# Tuning a minibinder against a STAS/SEC14 domain protein

The target is a STAS/SEC14 domain-containing protein from Stappiaceae.

Target sequence: MYTILPRSNGPVLGVEISGKVDIEQETELIAKAEEMIEAFDKISILVVLGEHVGISFEAAASDIKWVLTHMKHLHKVGIVADGKLMAALVAIDATFAKMVGIQEKHFDRDEIETAWHWIES

Starting binder: MSKKERIKKIIDEIAETHGKVVEAFLEGYEKEGQLSEEEEKELLEYLKEGIKKVLKLLEELKEVKNQ

Computed backbone of the complex, before any changes:
């Protein structure tokens, strides 16, 4: 399950993941992002990992396929989560983001305000 | 196979590989602190190998688009 964060505004979409994201929820998020792309052309997304997070394979595969077909409309992606596994994965994935022209950055949960300032810039 | 069909095939393979990586990662993230050191090492290697494959496929995609 996901929640659209109230600080979302204009071309910036904040989402908190607090449970498993399935294909129906992924489709809803994609529709919101496409709506924003139509209005602003280029958007940024902040993803906050909450508790009991997960994603179905179908939702995950759909998500990255959508990114690859819309990457010219993506500016920044921020990921807020604690833990060394997240930091290691983002460091490895940074090459992917750079190759598709997206700025990607990881923040710990106690850096949430810094994350918002970065994603809004 | 046509250029358009090759591009779609590569995108589908990226989506499949990266989708499995993200699924496995979030399962491991949820279990952080509950995994043994060996289980964490195995998970990290799985993630690294998946990302390496995705990066190689992305390079192939760029080459096909430029043909």
């Amino acid at each position: 399950m996901y929640t659209i964060l109230p600080r979302s505004n204009g071309p910036v979409l904040g989402v908190e993941i607090s449970g498993k994201v399935d294909i129906e929820q992924e489709t809803e998020l994609i529709a919101k992002a496409e709506e924003m792309i139509e209005a602003f052309d280029k958007i940024s997304i902040l993803v906050v990992l909450g508790e009991h997070v997960g994603i179905s394979f179908e939702a995950a595969a759909s998500d990255i396929k959508w990114v690859l077909t819309h990457m010219k409309h993506l500016h920044k992606v921020g990921i807020v989560a604690d833990g060394k596994l997240m930091a290691a994965l983002v460091a490895i994935d940074a090459t992917f983001a750079k190759m598709v022209g997206i700025q990607e950055k990881h923040f710990d949960r106690d850096e949430i305000e810094t994350a918002w300032h970065w994603i809004e810039s | 196979m046509s250029k358009k069909e090759r591009i779609k095939k590569i995108i589908d393979e990226i989506a499949e590989t990266h989708g499995k990586v993200v699924e496995a990662f979030l399962e491991g993230y949820e279990k952080e602190g509950q995994l043994s050191e060996e289980e964490e090492k195995e998970l990290l290697e799985y993630l690294k190998e998946g990302i390496k494959k995705v990066l190689k496929l992305l390079e192939e995609l760029k080459e096909v688009k430029n043909q």

Every structure and outcome here is a computer prediction, and none has been measured.

## Along the two binder helices

What happens when the binder takes G to V at position 19, G to W at 28 and K to R at 62? The modelled interaction gets much weaker, with no reliable placement on the target. Originally, G19 grazes target F57, A60 and A61, G28 grazes target L85, and K62 has no lasting partner. Bulk at either glycine may hold the helix away.

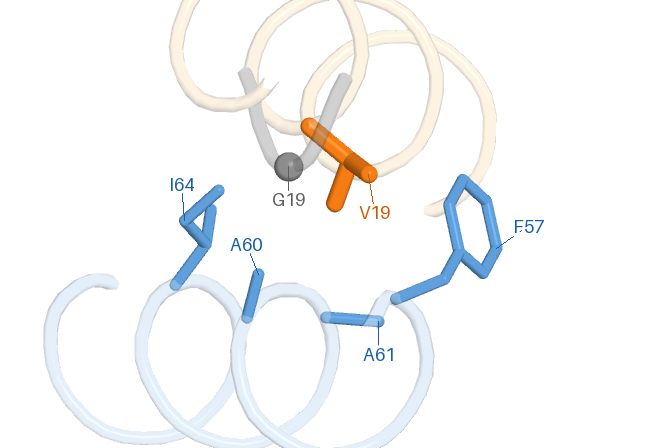
G to V at position 19 beside target F57, A60, A61 and I64, with the old side chain gray, the new one orange and target residues blue. Here and below, any dashes link polar atoms that lie close in one sampled model; the discussion ignores those that don't recur across predictions.

How about A to S at position 15, E to L at 32 and L to Y at 55? This mutant scores far below the start. A15 originally rests on target A61 and K65, E32 on target G83, and L55 on target T95 and F96. The new complex is too uncertain to show which change matters.

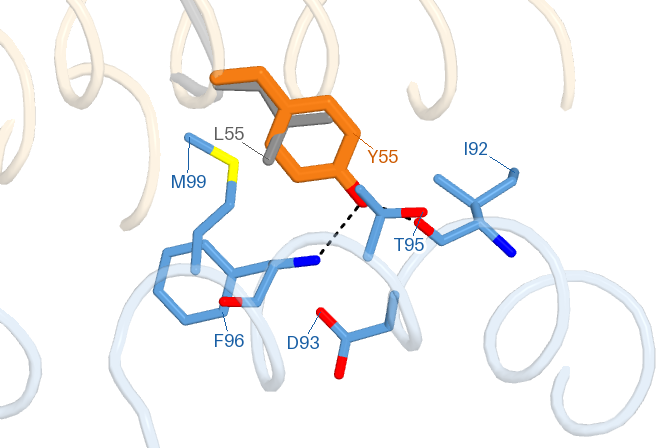
L to Y at position 55, with target I92, D93, T95, F96 and M99.

What does V to M at position 22 do alone? It brings a large predicted gain and becomes the running best. Valine touches target A60, whereas methionine reaches target L89, so a longer, flexible hydrophobic chain seems to suit the spot. Binder Y29 and E32 also gain hydrogen bonds to the target backbone at D82 and L85, respectively.

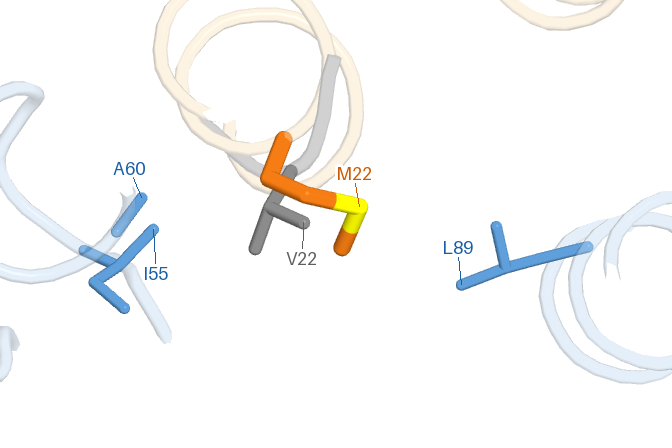
V to M at position 22, with target I55, A60 and L89.

And K to Q at position 48 with L to F at 55? The pair is computed to be strongly unfavorable. Q48 keeps lysine's contact with target I92, and F55 adds target M99 to T95 and F96. However, binder M22 loses target L89, and binder L47 loses target I92. The ring may shift the binder, though neither mutation is tested alone.

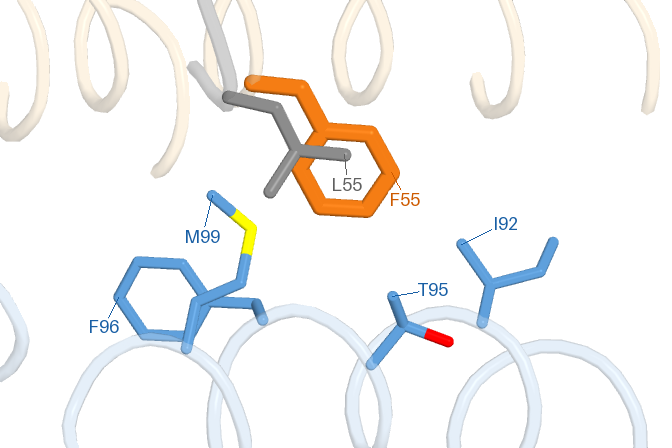
L to F at position 55, with target I92, T95, F96 and M99.

## Facing the target's loops

What follows from L to M at position 26? The modelled interaction gets stronger, and the mutation is kept. Methionine retains leucine's contacts with target G54 and I55 and adds V53 and M86. Its unbranched chain plausibly spans the gap between loop and helix more easily.

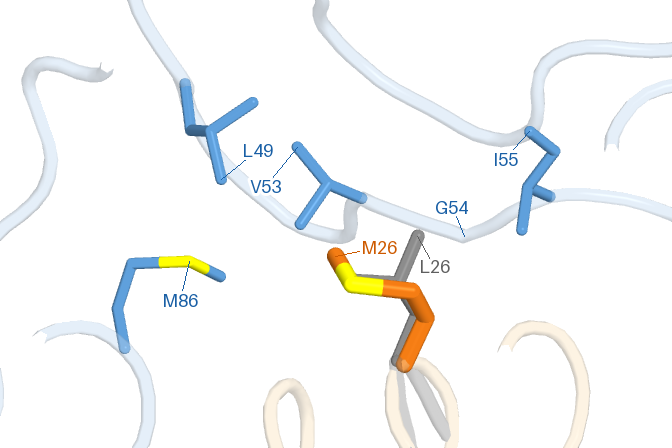
L to M at position 26, with target L49, V53, G54, I55 and M86.

How does E to N at position 32 fare? It scores far below the running best. In the binder's loop, E32 lies against target G83 and L85 and hydrogen-bonds to the backbone of K84 and L85. Asparagine keeps none of this, probably because it lacks the reach and negative charge that suit the start of a target helix.

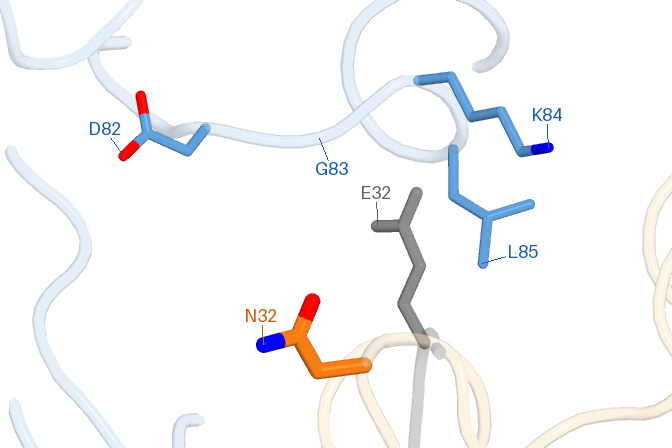
E to N at position 32, with target D82, G83, K84 and L85.

What about M to F at position 26? The prediction hardly moves, so M26 stays. The ring covers the same target residues, V53, G54, I55 and M86. Binder F25 and L44 gain packing, which may offset binder E30 losing its hydrogen bonds to the backbone of target H52 and V53.

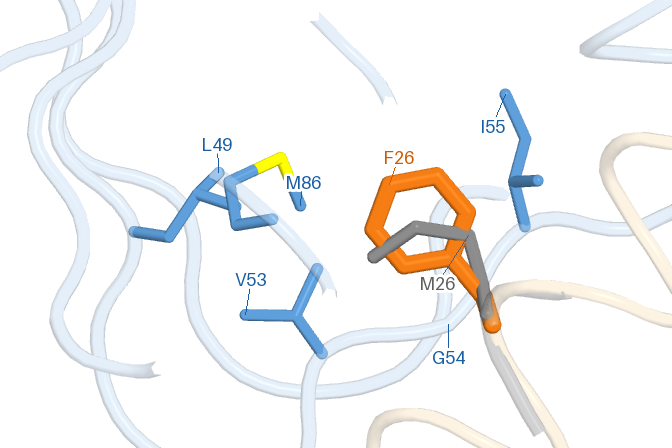
M to F at position 26, with target L49, V53, G54, I55 and M86.

## Against the target's helices

What comes of G to M at position 19? The result is a large predicted loss. Methionine presses on target F57 and A60, which glycine only skims, but binder I14, A15 and E16 lose target I64, A61 and F57, respectively. Together with the earlier valine mutant, this suggests there is little room for a side chain here.

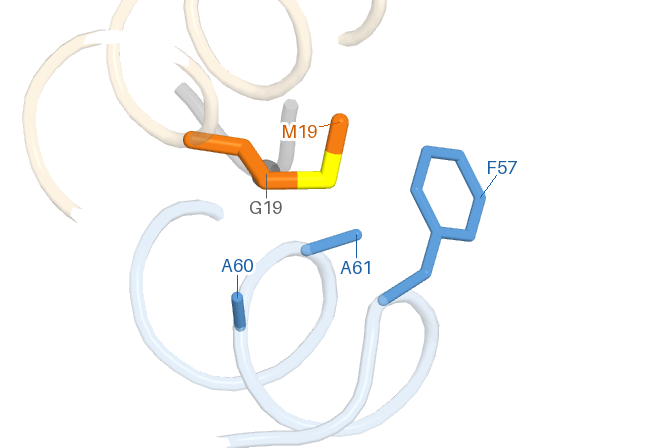
G to M at position 19, with target F57, A60 and A61.

Where do E to I at position 40, V to L at 54 and K to E at 62 lead? The modelled interaction becomes much weaker. Isoleucine gives up E40's salt bridge with target K84, L54 still meets target F96, and position 62 loses a faint contact with target M99. The salt bridge is a reasonable suspect, but its effect is not isolated.

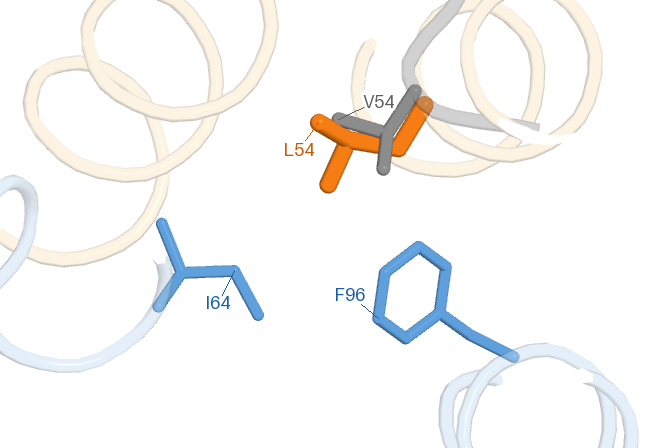
V to L at position 54, with target I64 and F96.

What of E to I at position 23 with I to P at 51? This combination is computed to be highly unfavorable. I23 still touches target F57 but loses target S56 and glutamate's hydrogen bond to the F57 backbone. P51 keeps target I92 and adds T95, yet proline tends to distort a helix. Either mutation could be responsible.

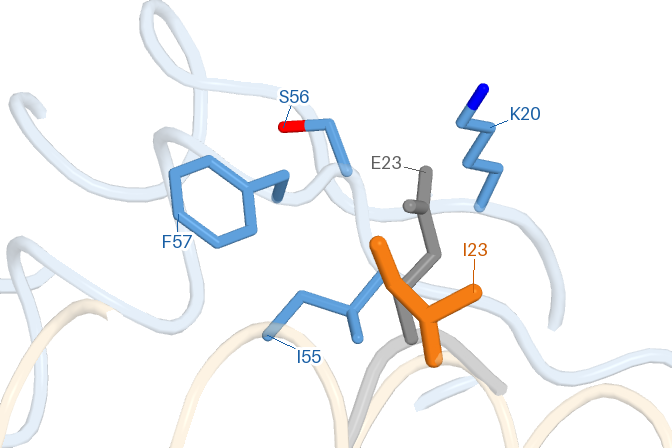
E to I at position 23, with target K20, I55, S56 and F57.

How do A to G at position 15 and V to E at 54 play out? The mutant scores above the running best, and both mutations carry forward. Glycine only brushes target A61, I64 and K65, where alanine sat against A61 and K65. E54 keeps valine's contact with target F96, and binder L58 gains target V100. Less bulk at 15 might let the binder settle, but the contacts offer no clear explanation.

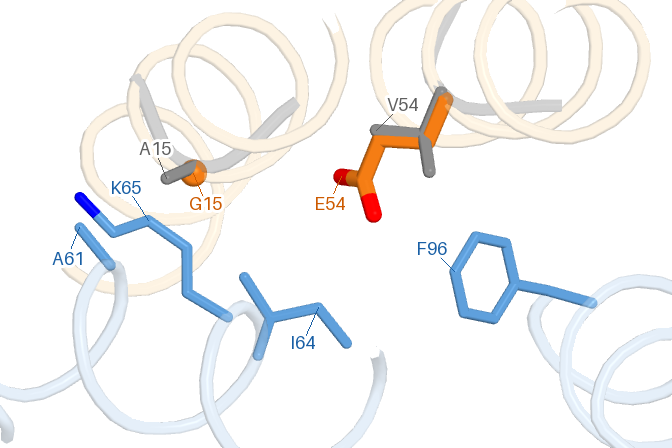
A to G at position 15 and V to E at 54, with target A61, I64, K65 and F96.

## The polar rim and neighboring hydrophobic patches

Does E to K at position 37 matter? The modelled interaction is essentially unchanged, and E37 stays. Neither side chain holds a contact with the target, which probably explains why reversing the charge is tolerated. A salt bridge appears between binder E23 and target K20 without a net benefit.

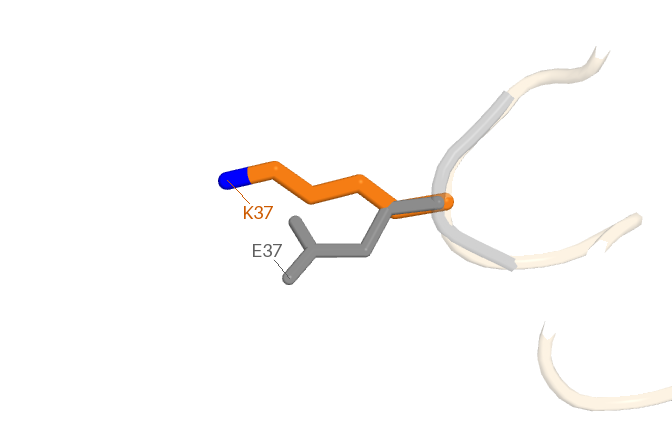
E to K at position 37, with no target residue near enough to draw.

What does M to F at position 26 do now that G15 and E54 are present? It again scores level with the running best and is set aside. Phenylalanine adds target L49 to methionine's contacts, while binder Y29 loses target V53. The site appears to accept either hydrophobic side chain.

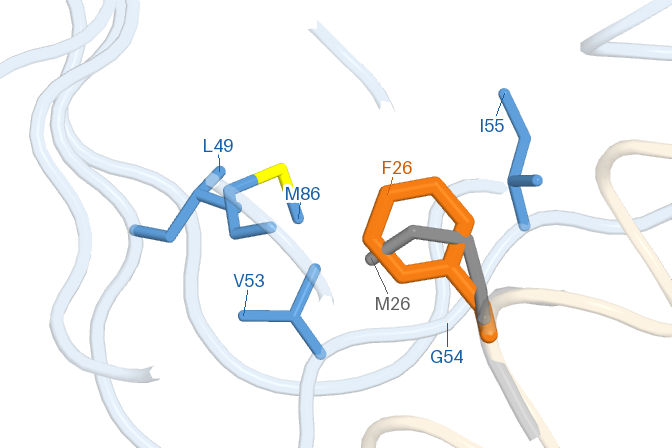
M to F at position 26, with target L49, V53, G54, I55 and M86.

And D to A at position 12? A large predicted loss follows. Aspartate forms a salt bridge with target K65, which the short, neutral alanine scarcely reaches. Binder M22 also slips from target L89 to A60, so the charge pair may help position the whole helix.

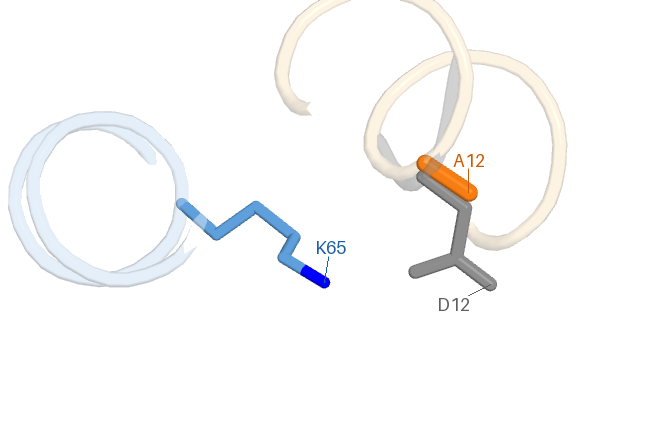
D to A at position 12, with target K65.

What happens with Y to R at position 29, I to N at 51 and L to I at 55? The prediction is about even, so the running best stands. Tyrosine sits against target L49, V53 and M86 and hydrogen-bonds to the D82 backbone, while arginine makes only glancing contacts. N51 stays on target I92 and adds a hydrogen bond to its backbone, and binder I55 adds target M99. These shifts may cancel out.

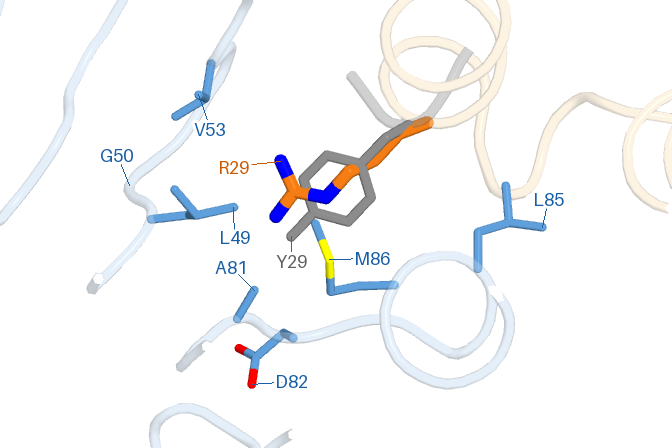
Y to R at position 29, with target L49, G50, V53, A81, D82, L85 and M86.

What if Y to R at position 29 and I to N at 51 come with E to K at 60? The modelled interaction gets stronger, and all three are kept. Here R29 preserves tyrosine's hydrogen bond to the target D82 backbone and lies along target L85 and M86. N51 again bonds to the backbone of target I92, and binder E23 pairs with target K20. Position 60 has no steady partner before or after, so the difference from the previous mutant could reflect keeping L55, the changed charge, or both.

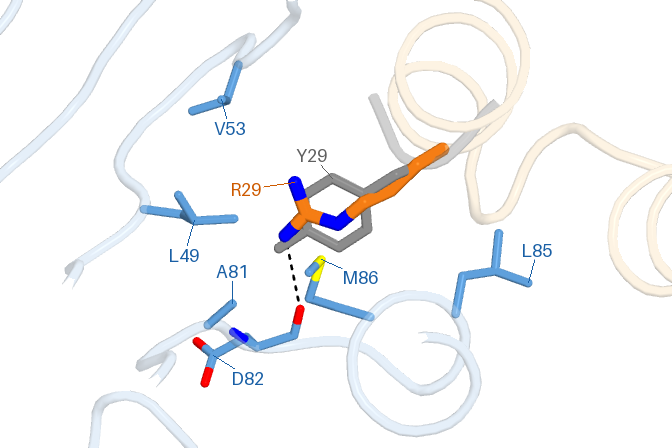
Y to R at position 29, with target L49, V53, A81, D82, L85 and M86.

## The whole interface

That last mutant is the best design overall, with a confidently predicted interface that scores far above the start. It carries G15, M22, M26, R29, N51, E54 and K60.

Final binder: MSKKERIKKIIDEIGETHGKVMEAFMEGREKEGQLSEEEEKELLEYLKEGNKKELKLLEKLKEVKNQ

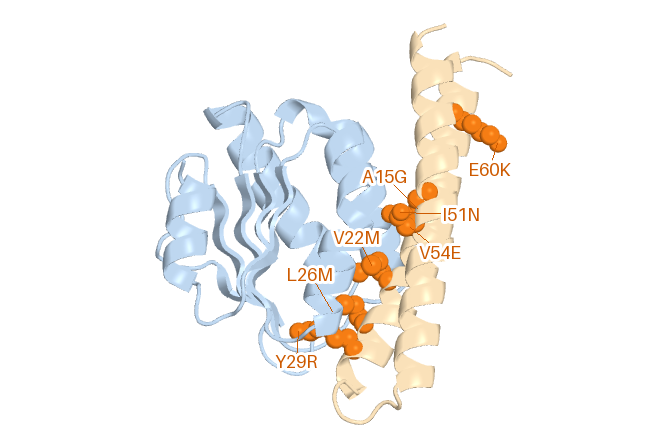
The final complex, with the target pale blue, the binder pale orange and side chains that differ from the start as orange spheres.

The predictions favor long hydrophobic side chains in the middle of the interface: methionine at binder position 22 to reach target L89, and methionine or phenylalanine at 26 against target V53 and M86. On the second helix, binder L47, L55 and L58 cover the target's largely hydrophobic face from L89 to V100.

Around this core, they favor acidic anchors. The clearest are binder D12, paired with target K65, and binder E32, bonded to the backbone of target K84 and L85. Binder E23 and E40 also look worth keeping, though they are only changed alongside other positions. The same caution applies to G15, R29, N51, E54 and K60, whose predicted gains come in groups.

The changes to avoid are bulk at position 19 and shorter, neutral residues at 12 or 32. Aromatic rings at 55 and proline at 51 are also suspect, on the weaker evidence of combined mutations. A new contact counts for little if neighboring residues lose theirs to make room.